User: The target is a DUF3509 domain-containing protein from Pseudomonadaceae.

Target sequence: MTTPITRNTAMRLASEAFVPYGCKVRSHEADDSFSLTVHDLQGQVVLSIENIQSTQYANPLRLAGVIGQARADLQRQGRNLDPWAMPFIPDPEVLPEAPPVY

Starting minibinder: HSLREAFFDVLDALAAEHPGYAEYLEQLREAIDDIFEQWDEDSDFVKAAIGAFRNQLEQLRQRVGPSGRPELWARIRELAKELEEIFEEDMARQ

The predicted pose of the binder on its target:
């Protein structure tokens, strides 16, 4: 069974997309959005994206586009990022288990 | 765009073959529309979205295996490659 990307799953995915830089994510439950900031090794904010809404994060390719745009911005600043790819979304946290044996 | 229609035809066929992933494949269909809508407005988004589309399809193929109609996977891989080539040619003109 497949599900749309939840806000919490999208936040986890985004927090992992900017290694080796630190990334802090913050949820906004009132409008079902989240924000992120990326920090350098000195703790300075080098990127901030506000108000990533469900219309942007629930689709895995749209979320990948938002993250990829942010990564390109950092790379244009001359920053080196570890390779990143959007994981297989239908099972981002829990793998399906085999049916029980009777 | 005839390329857009070709993508939709193959994604619809894959959804019929793999009904457990039909909702996921519909999300990929919507992302193809986004790629064409953002084509001239956000080249970083489009590049990332094409790459993610290819990656997600390959991971889905690996998960479901080679059963059914393997020509659908070859076809959509070729379409995605053609899309990327056209995009990169378009960027080179700018």
């Amino acid at each position: 069974m497949t599900t749309p990307i939840t806000r919490n799953t999208a936040m986890r995915l985004a927090s992992e997309a900017f290694v080796p830089y630190g990334c802090k994510v913050r949820s906004h439950e009132a409008d079902d959005s989240f924000s992120l900031t990326v920090h350098d090794l000195q703790g300075q904010v080098v990127l901030s994206i506000e108000n990533i809404q469900s219309t942007q994060y629930a689709n895995p390719l749209r979320l990948a586009g938002v993250i990829g745009q942010a990564r390109a911005d950092l790379q244009r600043q001359g920053r080196n990022l570890d390779p990143w790819a959007m994981p297989f979304i239908p099972d981002p946290e829990v793998l399906p288990e085999a049916p029980p044996v009777y | 765009h005839s390329l857009r229609e070709a993508f939709f035809d193959v994604l619809d066929a894959l959804a019929a073959e793999h009904p457990g992933y039909a909702e996921y494949l519909e999300q990929l269909r919507e992302a193809i529309d986004d790629i064409f809508e953002q084509w001239d407005e956000d080249s970083d988004f489009v590049k990332a979205a094409i790459g993610a589309f290819r990656n997600q399809l390959e991971q889905l193929r690996q998960r479901v295996g080679p059963s059914g109609r393997p020509e659908l996977w070859a076809r959509i891989r070729e379409l995605a490659k053609e899309l990327e080539e056209i995009f990169e040619e378009d960027m080179a003109r700018q």

All structures and binding outcomes here are computed predictions, not measurements.

The first step edits the binder with p.Leu28Trp, p.Phe53Ile and p.Arg63Gln. Leu28 and Phe53 touch target Leu61, while Arg63 touches target Phe88 and forms a salt bridge with Asp91. Is this harmful or helpful to the complex?

Reply: Neither; it is predicted to be roughly neutral, so the starting design stays. Trp28 and Ile53 still meet target Leu61. Gln63 keeps target Phe88 but loses the salt bridge, suggesting that this charge pair is dispensable.

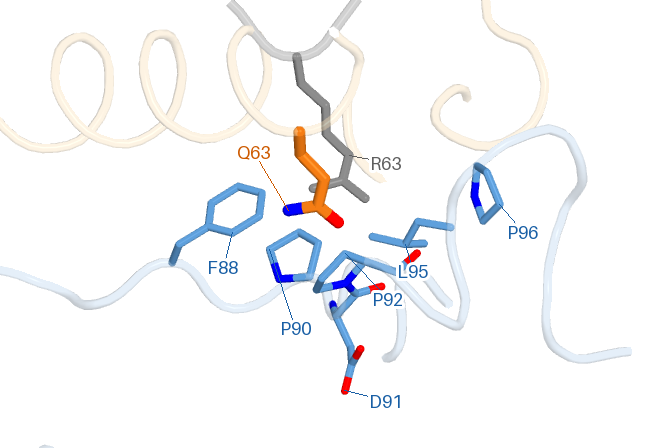
Binder p.Arg63Gln, old side chain gray and new orange, with target residues including Phe88, Pro90 and Asp91 in blue. Dashes in these pictures mark polar contacts in a single prediction; the description keeps to bonds found in a majority of the models.

User: Binder Ala31 and Phe53 touch target Leu61, and Asp34 pairs with target Arg62. Tell me plainly whether p.Ala31Asn, p.Asp34Ser and p.Phe53Asn help or harm binding.

Reply: They harm predicted binding and are dropped. No reliable bound arrangement emerges, plausibly because polar amides suit leucine poorly and serine cannot replace a salt bridge.

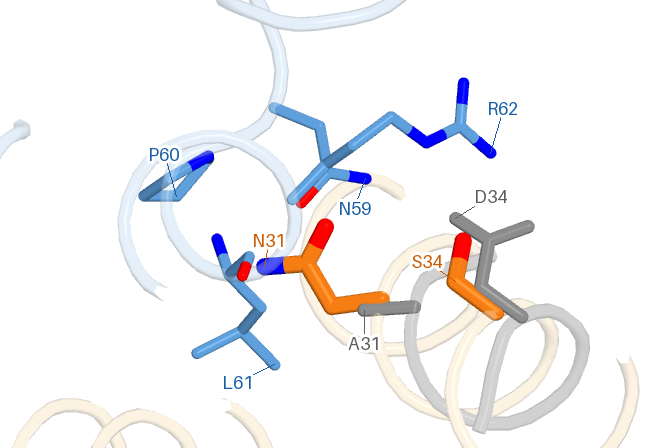
Binder p.Ala31Asn and p.Asp34Ser, overlaid on the earlier pose near target Leu61 and Arg62.

User: Binder Asp42, in a loop, hydrogen-bonds to target Gln69. Is binding lower or higher after p.Asp42Asn?

Reply: Higher in the prediction, making this the best design so far. Asn42 keeps the bond, so contacts do not explain the gain. Removing a negative charge may help, since nearby binder Asp44 lies close to target Asp73.

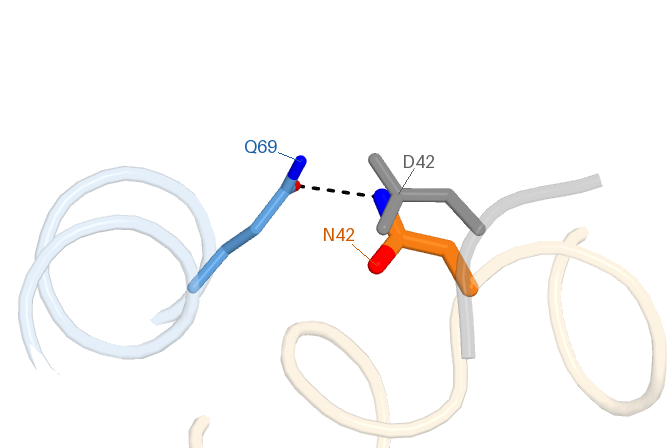
Binder p.Asp42Asn with target Gln69.

User: Binder Ala31 touches target Leu61, Ala48 rests on target Gly68, and Asn55 grazes target Met86. Rate p.Ala31Thr, p.Ala48Arg and p.Asn55Leu: helps, hurts, or neutral?

Reply: The set hurts predicted binding badly and is discarded. The binder's placement becomes uncertain. Arginine may not fit where alanine lies against a helical glycine, though that edit is not isolated.

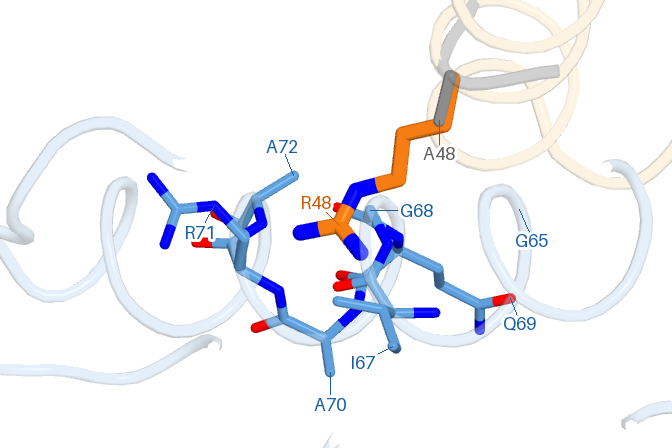
Binder p.Ala48Arg, overlaid on the earlier pose near target Gly65, Gly68 and Ala72.

User: On binder helix 3, Phe53 touches target Leu61, Glu58 has no lasting contact, and Arg63 touches target Phe88. Are p.Phe53Tyr, p.Glu58Asp and p.Arg63Phe harmful or helpful?

Reply: Neither; the prediction is about level, so they are not kept. Tyr53 retains target Leu61, Asp58 remains unengaged, and Phe63 reaches target Phe88 and Pro90. That extra packing may be minor or offset by the other edits.

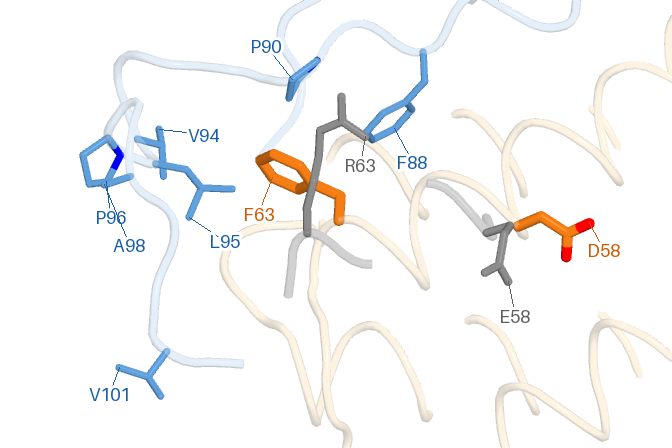
Binder p.Arg63Phe and p.Glu58Asp with target Phe88, Pro90 and Leu95.

User: Binder Gln27 hydrogen-bonds to target Ala58's backbone and, through its own backbone, to target Asn59. Binder Arg63 touches target Phe88. Plainly, do p.Gln27Lys and p.Arg63Tyr help or harm?

Reply: They help predicted binding, and both carry forward. Lys27 keeps the backbone bond to target Asn59 and leans against it, while Tyr63 covers target Phe88 and Pro90. Binder Tyr24 gains target Pro60, and binder Glu30 bonds to target Asn59. The benefit may be spread across these contacts.

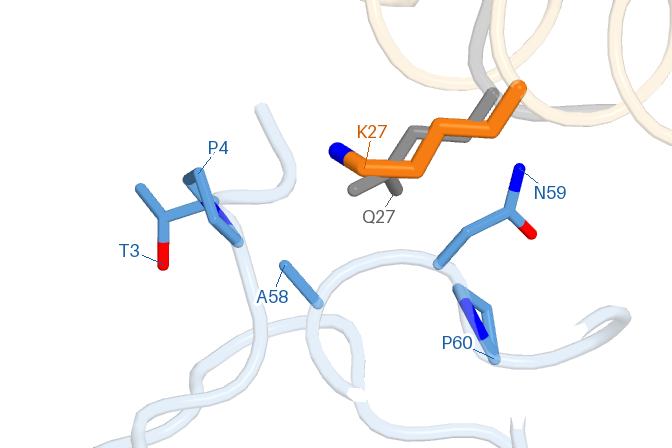
Binder p.Gln27Lys with target Ala58, Asn59 and Pro60.

User: Binder Tyr24 touches target Thr2, Pro60 and Phe88; Asp34 pairs with target Arg62; Ala49 grazes target Leu61 and Gly65. Is binding lower or higher after p.Tyr24Phe, p.Asp34Pro and p.Ala49Asn?

Reply: Far lower, as modelled, so none is kept. No dependable complex emerges. Proline cannot form the salt bridge and probably disrupts binder helix 2, although the other edits may contribute.

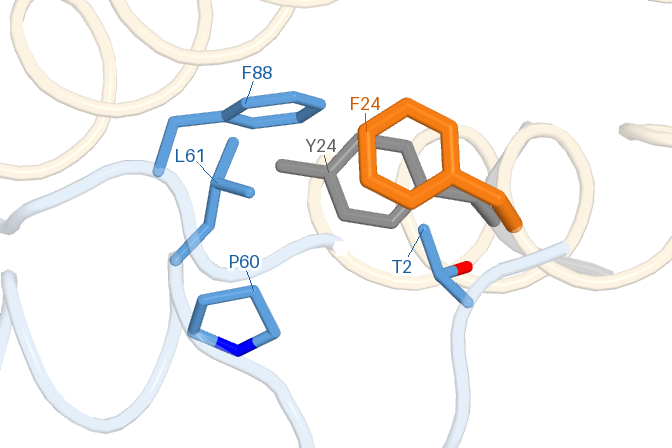
Binder p.Tyr24Phe, overlaid on the earlier pose near target Thr2, Pro60 and Phe88.

User: Binder Tyr24 has those same contacts, and Ala48 sits on target Gly68. Rate p.Tyr24Thr with p.Ala48Gly: helps, hurts, or neutral?

Reply: The pair is predicted to hurt greatly and is dropped. The new contacts are uncertain. Both edits remove packing surface, and glycine may also loosen binder helix 3.

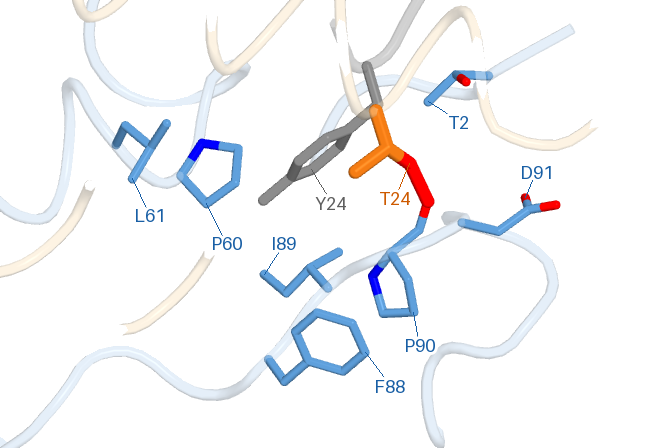
Binder p.Tyr24Thr with target Thr2, Pro60 and Phe88.

User: Binder Tyr24 still touches target Thr2, Pro60 and Phe88; Leu28 meets target Leu61; Phe45 covers target Arg62 and Gly65. Are p.Tyr24Leu, p.Leu28Met and p.Phe45His harmful or helpful?

Reply: Helpful in the prediction, and all enter the best design so far. Leu24 meets target Pro90, Met28 keeps target Leu61, and His45 covers target Gly65 and Val66. Binder Asn42 now nestles against target Gln69, while binder Phe53 loses target Leu61. A better fit along the target helix is possible, but no single edit can be credited.

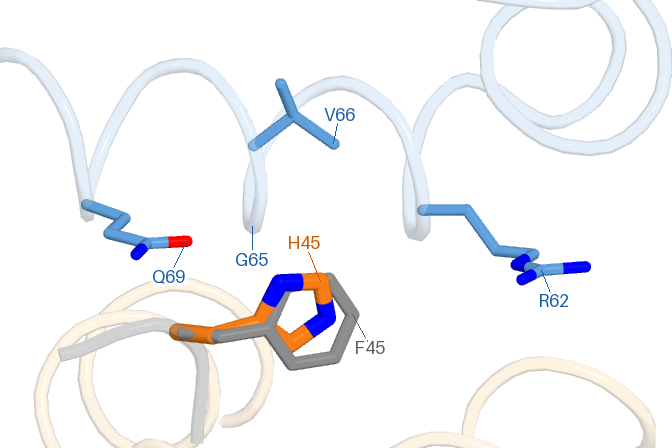
Binder p.Phe45His with target Arg62, Gly65, Val66 and Gln69.

User: Binder Glu23 touches target Thr2, His45 covers target Gly65 and Val66, and Gln59 meets target Phe88. Tell me plainly whether p.Glu23Gln, p.His45Phe and p.Gln59Met help or harm.

Reply: They harm predicted binding severely and are dropped. Gln23 adds target Met1, Phe45 returns to target Arg62 and Gly65, and Met59 keeps target Phe88. Binder Asn42 and Tyr63 lose their packing against target Gln69 and Pro90, respectively. Position 45 may prefer a polar group, but these shifts hardly explain so large a loss.

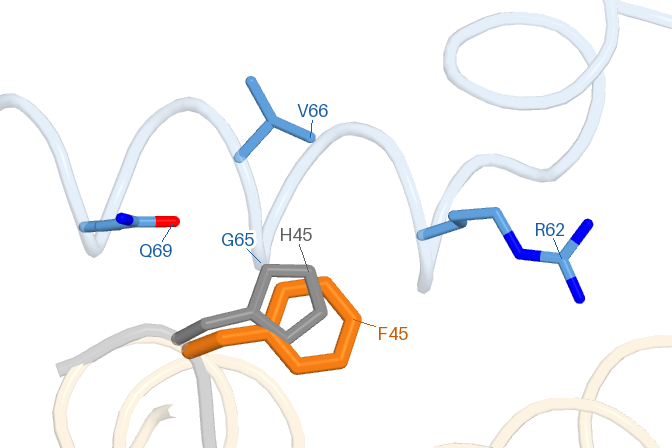
Binder p.His45Phe with target Arg62, Gly65, Val66 and Gln69.

User: Binder Leu24 touches target Pro90, and Ala48 touches target Gly68. Is binding lower or higher after p.Leu24Ser and p.Ala48Leu?

Reply: Much lower in the prediction, so neither stays. The binder cannot be placed reliably. Serine may be too short, and leucine may crowd a spot that seems sized for alanine.

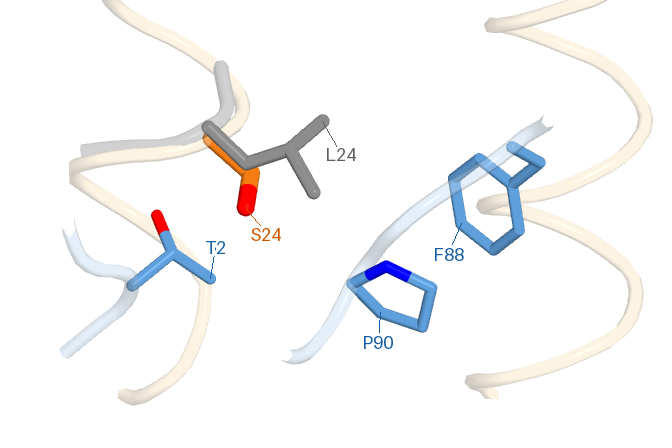
Binder p.Leu24Ser, overlaid on the earlier pose near target Thr2, Phe88 and Pro90.

User: Binder His45 covers target Gly65 and Val66, and Leu60 meets target Phe88. Binder Gln56 touches target Leu61 and Phe88 and hydrogen-bonds to the backbone of target Met86 and Pro87. How do p.His45Asn, p.Gln56Tyr and p.Leu60Met rate?

Reply: They hurt modelled binding greatly and are discarded. Without a trustworthy pose the cause is uncertain, but tyrosine probably cannot reproduce the glutamine amide's bonds to the target loop.

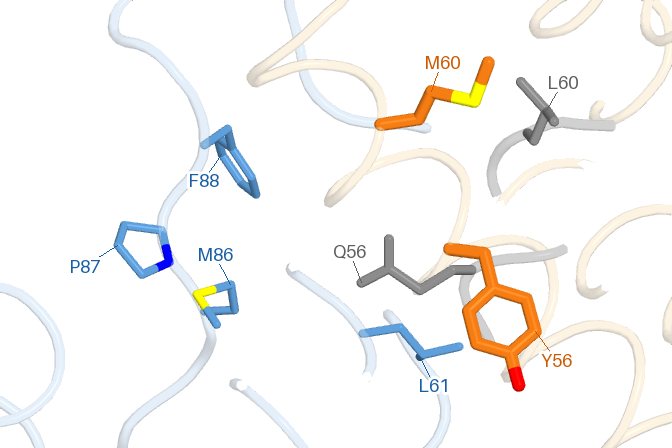
Binder p.Gln56Tyr and p.Leu60Met with target Leu61, Met86, Pro87 and Phe88.

User: Binder Leu24 meets target Pro90, His45 covers target Gly65 and Val66, and Ala49 brushes target Leu61 and Gly65. Are p.Leu24Gln, p.His45Tyr and p.Ala49Leu harmful or helpful?

Reply: Helpful, as computed, and all carry forward. Gln24 only grazes target Leu61, Tyr45 keeps histidine's contacts, and Leu49 settles against target Leu61 and Gly65, plausibly filling spare room. Binder Glu23 gains a bond to target Thr2's backbone and binder Glu30 a salt bridge to target Arg62, although Met28 loosens from target Leu61.

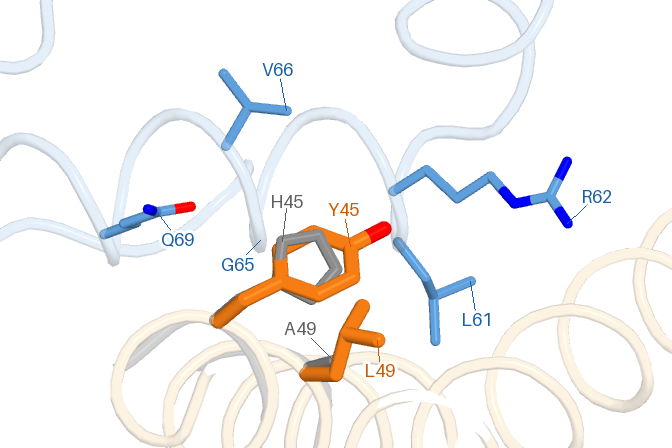
Binder p.His45Tyr and p.Ala49Leu with target Leu61, Gly65 and Val66.

User: Binder Tyr45 and Leu49 cover that patch of target Leu61, Gly65 and Val66, while Tyr63 meets target Phe88 and Pro90. Plainly, do p.Tyr45Glu, p.Leu49Ser and p.Tyr63His help or harm?

Reply: They are predicted to harm binding greatly and are dropped. No convincing bound arrangement remains, perhaps because smaller, more polar side chains strip packing from both patches at once.

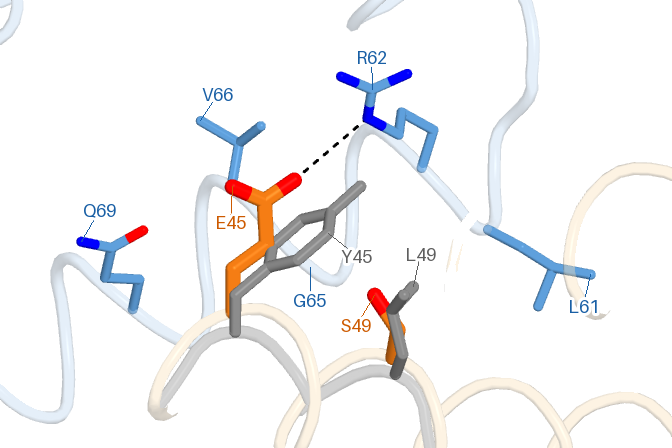
Binder p.Tyr45Glu and p.Leu49Ser with target Leu61, Gly65 and Val66.

User: Binder Met28 grazes target Leu61, and Ala31 rests against it. Is binding lower or higher after p.Met28Leu and p.Ala31Ile?

Reply: Lower, by prediction, so the best design so far stands. Leu28 still only grazes target Leu61, and Ile31 touches target Leu61 and Arg62. Binder Gln56 gains contact with that leucine, but binder Leu49 and Phe53 lose it. The bulkier isoleucine may shift how the helices meet.

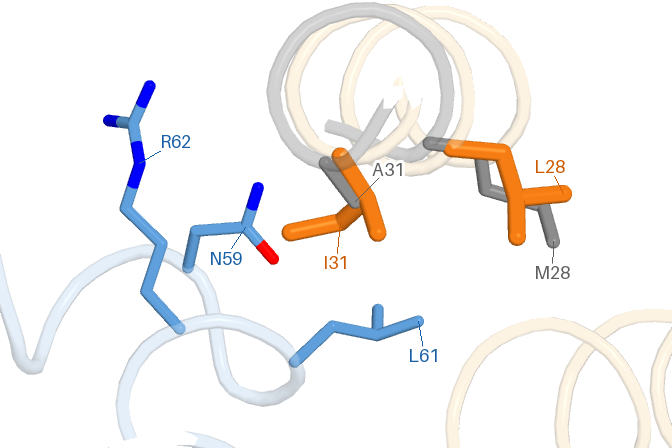
Binder p.Ala31Ile and p.Met28Leu with target Asn59, Leu61 and Arg62.

User: Binder Glu23 touches and hydrogen-bonds to target Thr2, Lys27 meets target Asn59 with a backbone bond, and Tyr45 covers target Gly65 and Val66. Rate p.Glu23Ile, p.Lys27Trp and p.Tyr45Arg: helps, hurts, or neutral?

Reply: The set helps predicted binding and is kept. Ile23 touches target Thr2 without the bonds. Trp27 retains the backbone bond and spreads over target Ile5, Asn59, Pro60 and Pro92. Arg45 keeps tyrosine's packing and hydrogen-bonds to the target's Gln56, Gln69 and Gly65 backbone. Binder Gln24 now bonds to the backbone of target Ile89 and Pro90, though Leu49 loses target Leu61. Broader packing and new hydrogen bonds probably share the credit.

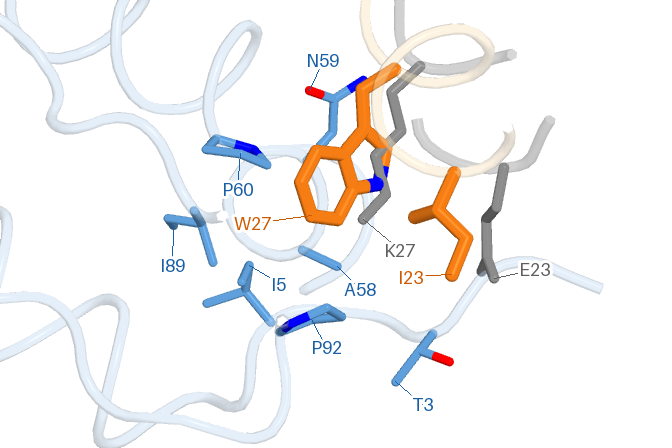
Binder p.Lys27Trp and p.Glu23Ile with target Ile5, Asn59, Pro60 and Pro92.

User: Which design is best overall, and what does this target want?

Reply: That design, which is predicted to bind far better than the start, with a confidently modelled interface: HSLREAFFDVLDALAAEHPGYAIQLEWMREAIDDIFEQWDENSDRVKALIGAFRNQLEQLRQYVGPSGRPELWARIRELAKELEEIFEEDMARQ

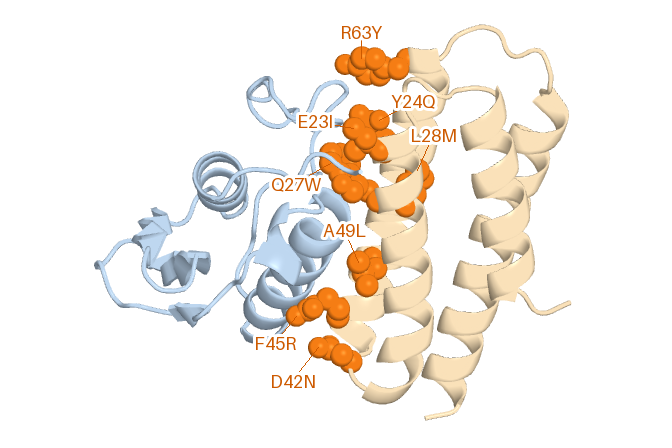
The whole final complex, target pale blue and binder pale orange, with side chains that differ from the start as orange spheres.

Along the target helix, the predictions favor small alanines at binder positions 31 and 48, hydrophobic Leu49 and Phe53, and a long hydrogen-bond donor, arginine, at 45. They prefer neutral Asn42 to aspartate beside target Gln69. Acidic binder residues 30 and 34 pair with target Arg62, and 44 with target Arg76.

Against the target's loops, they favor broad aromatic rings at binder positions 27 and 63, glutamines at 24 and 56 to bond with the backbone, and packing around target Phe88.

They disfavor resizing binder Ala48, enlarging Ala31, placing proline in helix 2, replacing binder Gln56 with a ring, or putting small polar residues at 49 and 53. These warnings are inferences from combined edits, since only p.Asp42Asn appears alone.